Engineer: The surface this binder covers is a patch of helices and loops on a bacterial epoxyqueuosine reductase, mixing aromatic, polar and charged side chains.

The target sequence is MRCRTRPLRAPSASAAPSRSVASSSGNIRCPPMDYAALAARIRAWGAGLGFQAVGIADADLSAAEGRLAEWLELGWHGEMDYMARHGTLRARPAELSPGTLRVITCRMDYAPSLQEEWPALADGARAYVARYARGRDYHKVLRSRLQKLCDRIEAETGPFGHRVLCDSAPAMEVELAAKAGIGWRGKHTLLLAREAGSWFFLGEIYTSLPLPADAPASEHCGSCRQCIDICPTQAIQGPYRLDARRCISYLTIEHKSAIPEELRPLIGNRVYGCDDCQLVCPWNGFAQPSLEPDFQVRNRLDRATLVELFGWTESEFDARLRGSPIRRIGHERWLRNLAVGLGNAPRSDAVVAALRARSDHPSPLVREHVAWALERHERMAA

The starting 63-residue minibinder is MSPEARRRFEELVAKLEAVRTQKQELFWIQELHRFLRDPAHAGFREALYEVLEDHFENKPLER

Structure prediction before any mutation:
Amino acid sequence: MRCRTRPLRAPSASAAPSRSVASSSGNIRCPPMDYAALAARIRAWGAGLGFQAVGIADADLSAAEGRLAEWLELGWHGEMDYMARHGTLRARPAELSPGTLRVITCRMDYAPSLQEEWPALADGARAYVARYARGRDYHKVLRSRLQKLCDRIEAETGPFGHRVLCDSAPAMEVELAAKAGIGWRGKHTLLLAREAGSWFFLGEIYTSLPLPADAPASEHCGSCRQCIDICPTQAIQGPYRLDARRCISYLTIEHKSAIPEELRPLIGNRVYGCDDCQLVCPWNGFAQPSLEPDFQVRNRLDRATLVELFGWTESEFDARLRGSPIRRIGHERWLRNLAVGLGNAPRSDAVVAALRARSDHPSPLVREHVAWALERHERMAA
Amino acid sequence: MSPEARRRFEELVAKLEAVRTQKQELFWIQELHRFLRDPAHAGFREALYEVLEDHFENKPLER
């Protein structure tokens, strides 16, 4: 489960295509494989492709399978039906991709700036958009780079069994990355790396190659409870336990219907995703900015106002957010989320006027949240 | 690293060691990271990591 993209991993539904082999066709045979040397080359190739870490794990997730099953049984996944749909495949890589012996897991840092965000979160006139969503959509970037890594491996080994996964439904990415030594699973359920904090995406290659596995990372949260205590909706129920139905990231990204009224005041100005649990994490003070050009901030999403973003027409939303992960929620849910933000904003003529301009919107979902926001401001006008 | 920077770092660490609440802990951890963001203090990065590891291994807070 990860808060930065969703309370849990949203699958990218792209299946790895079948492979054609061209690499050894001009050579008469494959040399014997030194898998330790190949693993070292895979790390170097991954670095050249923009990954800041590459780790290798065995495919055994039996220790995590019971935790996943319990979480699903509690219904904490909410409307994320894809988390339940695949049954045991999430915890059993070799069932999803027969022949899998190892998982190559890769980290790509995304935050172009590590500016302090608390002033933005305290400024009720501003819209807060989670750091991961301020640039271009990472799914295509990661999948393309992972496929290039597979192509490079295939050029050395000839055909090999593999499947690329990135935010895919049937992968336990944080568990695999922790086993691969990239970082440890934080109490907030995201991966934490000693030198990078949590501001990164994960992607995987399930592979038939018997690469030497890395040692698991040590855990470092210890007695810390900062993420649990800061959570605005108390979605983190205890260490390593997330009720996604309460998580602001889930509510603004995955939840398709009305936001529960009791949670709306707690959302504040967070209109897409939530970073609170990561912002308080002591280990995020060590993070470094990403140099990836695709993750540079677009559309002033690091500083825009609620009124500004709420004023976007559907055509402006579609055009401005082309290539953004935000576009997938659609303009209707964008306005829903912004209406909640405006209801939590300090009263001003601009805020009330923006809300009133949409009070007759054709969507019942939008009208409900605009009416809720206007009612809050009417009570404060006493 | 200057003697002034070392004294300031040690002062901040002592503040963290004295915290009794989650709010105090957050405040002083953030002050230590602000100290580290000064390029003149980059040499304290590893020391701060070790301070935080020790803090969370040895000092559960009251709730």

Analyst: All structures and binding effects here are computed, not measured. Binder helices 2 and 3 lie against the target's P282, W283 and F286, and also reach R194, S223 and Q226. Every three-digit position we discuss belongs to the target, and the others to the binder.

Engineer: With that design as the baseline, what do E46D, Y49V, L52M and F56L do in helix 3?

Analyst: The candidate ranks far worse. D46 trades a salt bridge with R194 for an approach to the like-charged E195. V49 loses W283, and L56 loses C224 and P282, while M52 keeps leucine's partners. Repulsion and thinner packing may both contribute.

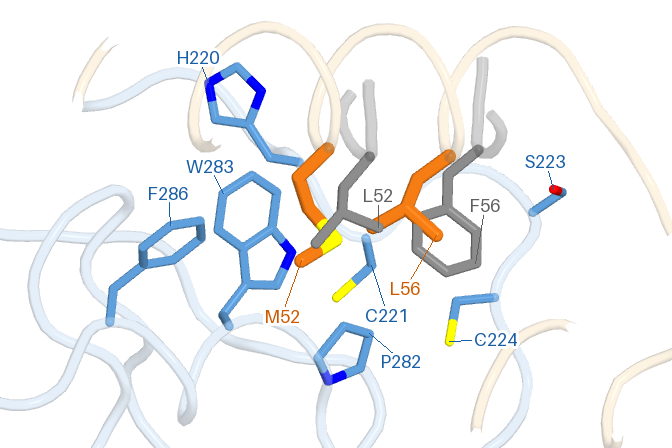
F56L and L52M near the target's P282, W283 and F286, with old side chains gray, new ones orange and target residues blue. Each close-up shows one of several predicted models, with close polar atoms joined by dashes; the text counts only contacts that most of the models share.

Engineer: What about E25K, R37T, E46A and L52R?

Analyst: It ranks far lower, and cannot be placed reliably on the target. The original residues supply a hydrogen bond to Q226, salt bridges to E116 and R194, and leucine's packing against P282, W283 and F286. Burying arginine in that nonpolar patch is plausibly costly.

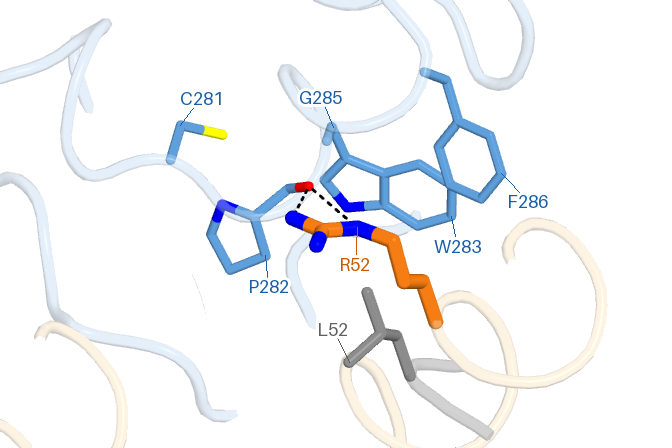
L52R beside the target's P282, W283 and F286.

Engineer: And L26I, R45M, Y49I and F56Y?

Analyst: The ranking is essentially unchanged. I26 loses V280, M45 drops a hydrogen bond to the F286 backbone, and I49 and Y56 both leave W283. New contacts from M45 and I49 to E195 may compensate. The starting design remains the baseline.

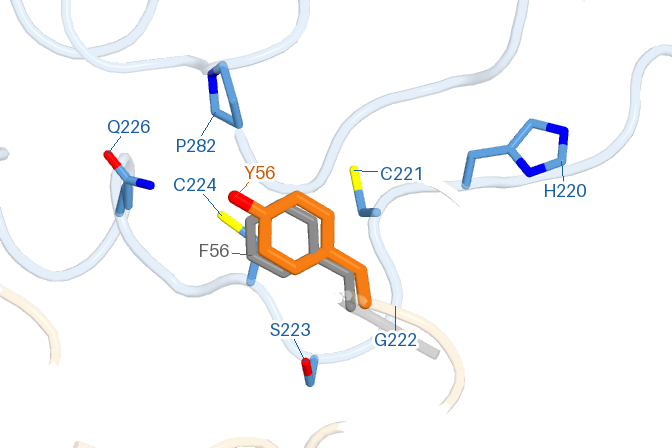
F56Y with the target's S223, C224 and P282.

Engineer: How do E25F, Q30F, E50D and F56L fare?

Analyst: They are predicted to stabilize the complex, and all enter the baseline. On helix 2, F25 replaces a hydrogen bond to Q226 with packing against Q226 and P282. F30 rests against E116, whereas glutamine only grazes W118. D50 has no steady partner, and L56 here retains phenylalanine's contacts. The added rings may help by burying more surface.

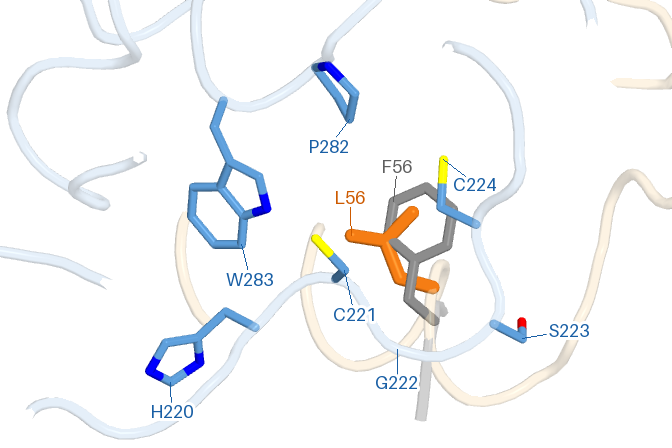
F56L among the target's C224, P282 and W283.

Engineer: What follows from L36F and L52V?

Analyst: This candidate ranks higher and becomes the baseline. F36 on helix 2 keeps leucine's partner F286, possibly adding ring-to-ring attraction. V52 meets P282, W283 and F286, whereas the preceding baseline's leucine misses F286. Neither edit can take the credit alone.

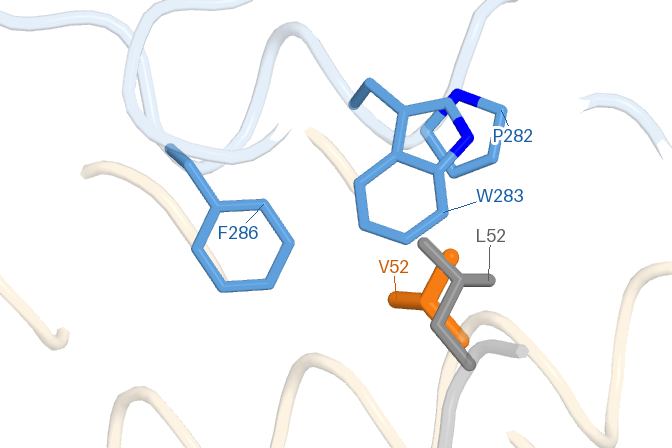
L52V facing the target's P282, W283 and F286.

Engineer: Suppose the edits are L48M, Y49R, E53Q and K59H.

Analyst: The result ranks better, so all four carry forward. M48 stays on F286. R49 keeps tyrosine's partners and adds E195, despite sitting near the positive R194. Q53 swaps a salt bridge with R194 for a hydrogen bond, and loop residue H59 just brushes S223. The binder also shifts, with Q22 now hydrogen-bonding to the backbone of S223 and R225, so the benefit may be partly indirect.

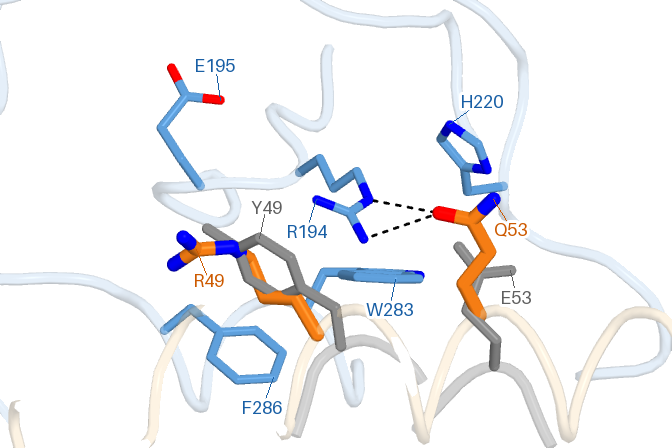
Y49R and E53Q near the target's R194, E195 and H220.

Engineer: What do A42E and D54Y change?

Analyst: The candidate ranks about level, and the baseline stays. Neither helix 3 position has a steady partner beforehand. Afterwards E42 merely skims Q288 and Y54 still has none, which probably explains the small effect.

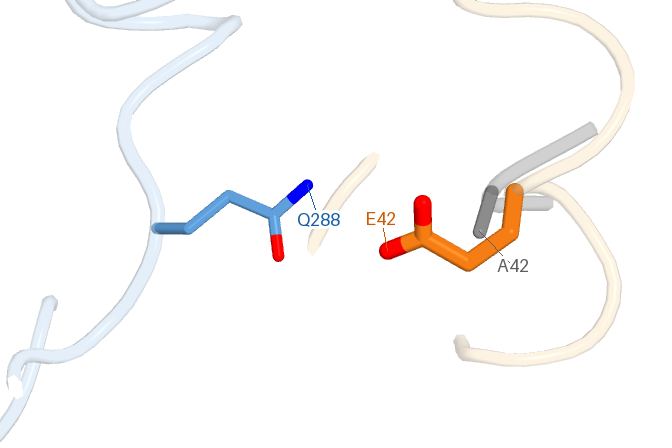
A42E beside the target's Q288.

Engineer: How about F36H, L56Q, E57K and L61I?

Analyst: They are predicted to destabilize the complex greatly. H36 still meets F286 and Q56 still meets C224, but their polar groups may suit those surfaces poorly. Position 57 stays marginal. In the loop, I61 loses a backbone hydrogen bond to S223, and Q22's bonds to the target backbone also disappear.

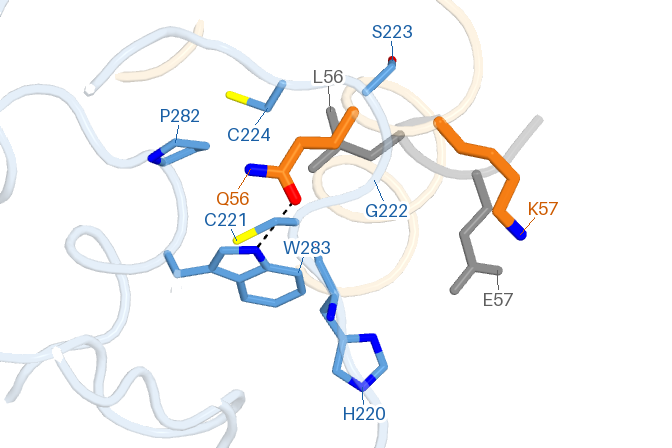
L56Q and E57K along the target's loop from H220 to C224.

Engineer: And Q22N, F36A, M48L and Q53E?

Analyst: That combination ranks much lower. The shorter N22 hydrogen-bonds to Q226 and D229 but no longer to the S223 and R225 backbone, and little A36 loses F286. L48 and E53 restore starting residues, with E53 regaining its R194 salt bridge, so the two truncations are the likelier causes.

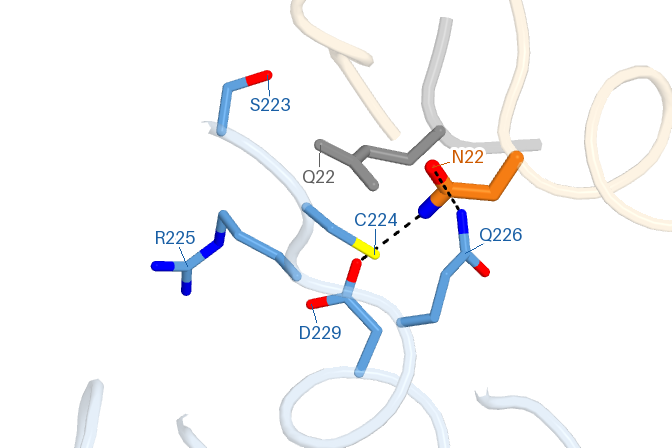
Q22N with the target's S223, R225, Q226 and D229.

Engineer: What happens with R49Y, D50Y, V52A and L56Q?

Analyst: The candidate ranks far worse, with no dependable binding arrangement. In the baseline, R49 and V52 contact W283, D50 now forms a salt bridge with R194, and L56 lies against C224. Tyrosine at 49 appears in earlier baselines, so losing the acid and nonpolar bulk seems more suspect.

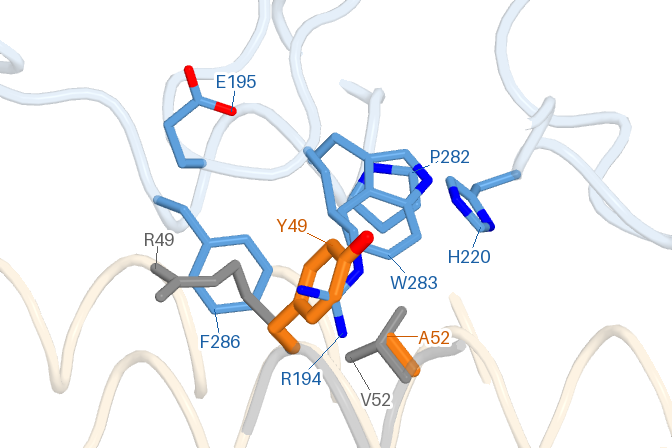
R49Y and V52A, laid onto the baseline's pose, near the target's R194, W283 and F286.

Engineer: Where do Q22E, L26V, H33I and R63N land?

Analyst: They rank far lower. E22 gives up glutamine's hydrogen bonds and brings negative charge near D229. I33 cannot reproduce histidine's hydrogen bonds to the C281 and G285 backbone. V26 exchanges Q226 for W118, and N63 leaves R225. Losing helix 2's polar anchors probably outweighs any relief of repulsion at the tail.

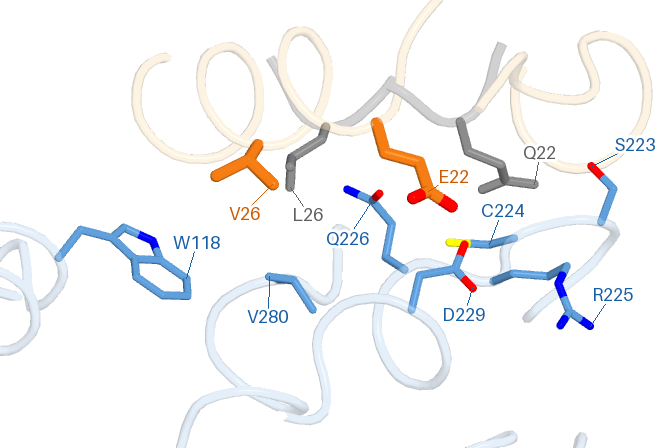
Q22E and L26V near the target's W118, Q226, D229 and V280.

Engineer: What of R37E, R45K, V52I and L56I?

Analyst: This one ranks worse. E37 loses arginine's hydrogen bond to the L114 backbone and its contact with E116, which might repel an acid. K45 loses Q288. Both isoleucines gain nonpolar contacts, but the binder shifts and Q22 releases the target backbone, so the extra packing apparently falls short.

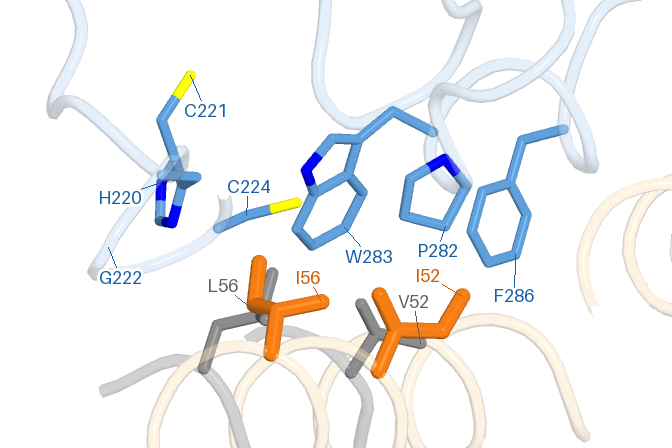
L56I and V52I against the target's C224, P282, W283 and F286.

Engineer: And R49Q, D50N, L56F and R63K?

Analyst: They are predicted to destabilize the complex sharply. Q49 loses R194 and E195, N50 reduces the R194 salt bridge to a hydrogen bond, and K63 leaves R225. F56 adds P282, yet Q22 again loses its bonds to the target backbone. The weakened polar network may be responsible.

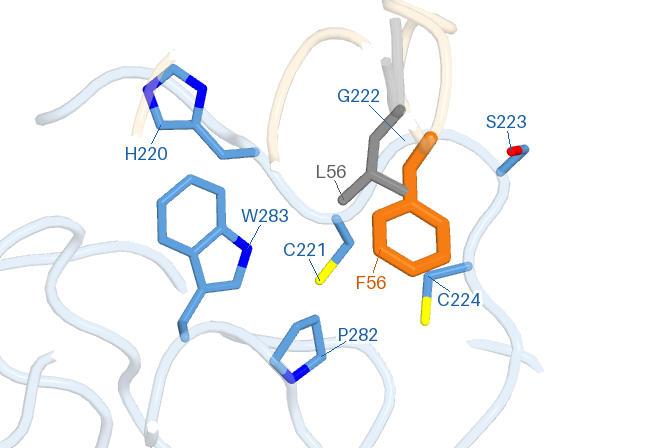
F56 from the L56F edit beside the target's S223, C224 and P282.

Engineer: Which design is best overall?

Analyst: The current baseline, which ranks far better than the start and has a confidently predicted interface. It carries E25F, Q30F, L36F, M48 from L48M, Y49R, E50D, L52V, E53Q, F56L and K59H.

Its sequence is MSPEARRRFEELVAKLEAVRTQKQFLFWIFELHRFFRDPAHAGFREAMRDVVQDHLENHPLER

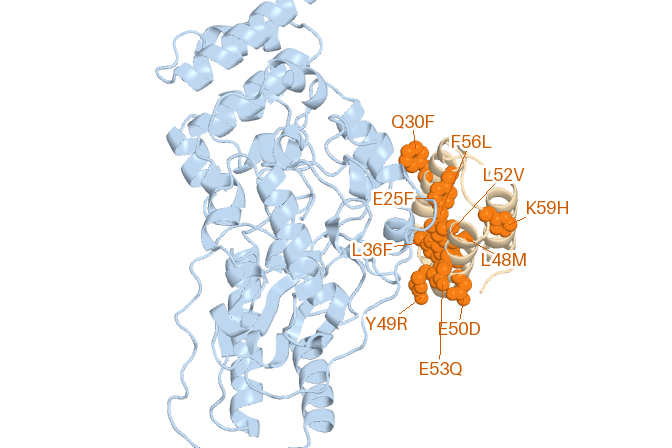
The final complex, with the target pale blue, the binder pale orange and changed side chains as orange spheres.

Engineer: So what does this target want from a binder?

Analyst: Because edits come in groups, individual preferences are inferences. The predictions favor nonpolar cover over C224, P282, W283 and F286, from phenylalanines at 25 and 36 and aliphatic side chains at 29, 32, 48, 52 and 56, with F30 against W118. Around that, they favor glutamine at 22 and histidine at 33 for bonding to the target backbone, arginines at 37 and 49, and an acid at 50 facing R194. They disfavor combinations that shorten or charge 22, shrink 36 to alanine, or put polar side chains at 36, 52 or 56.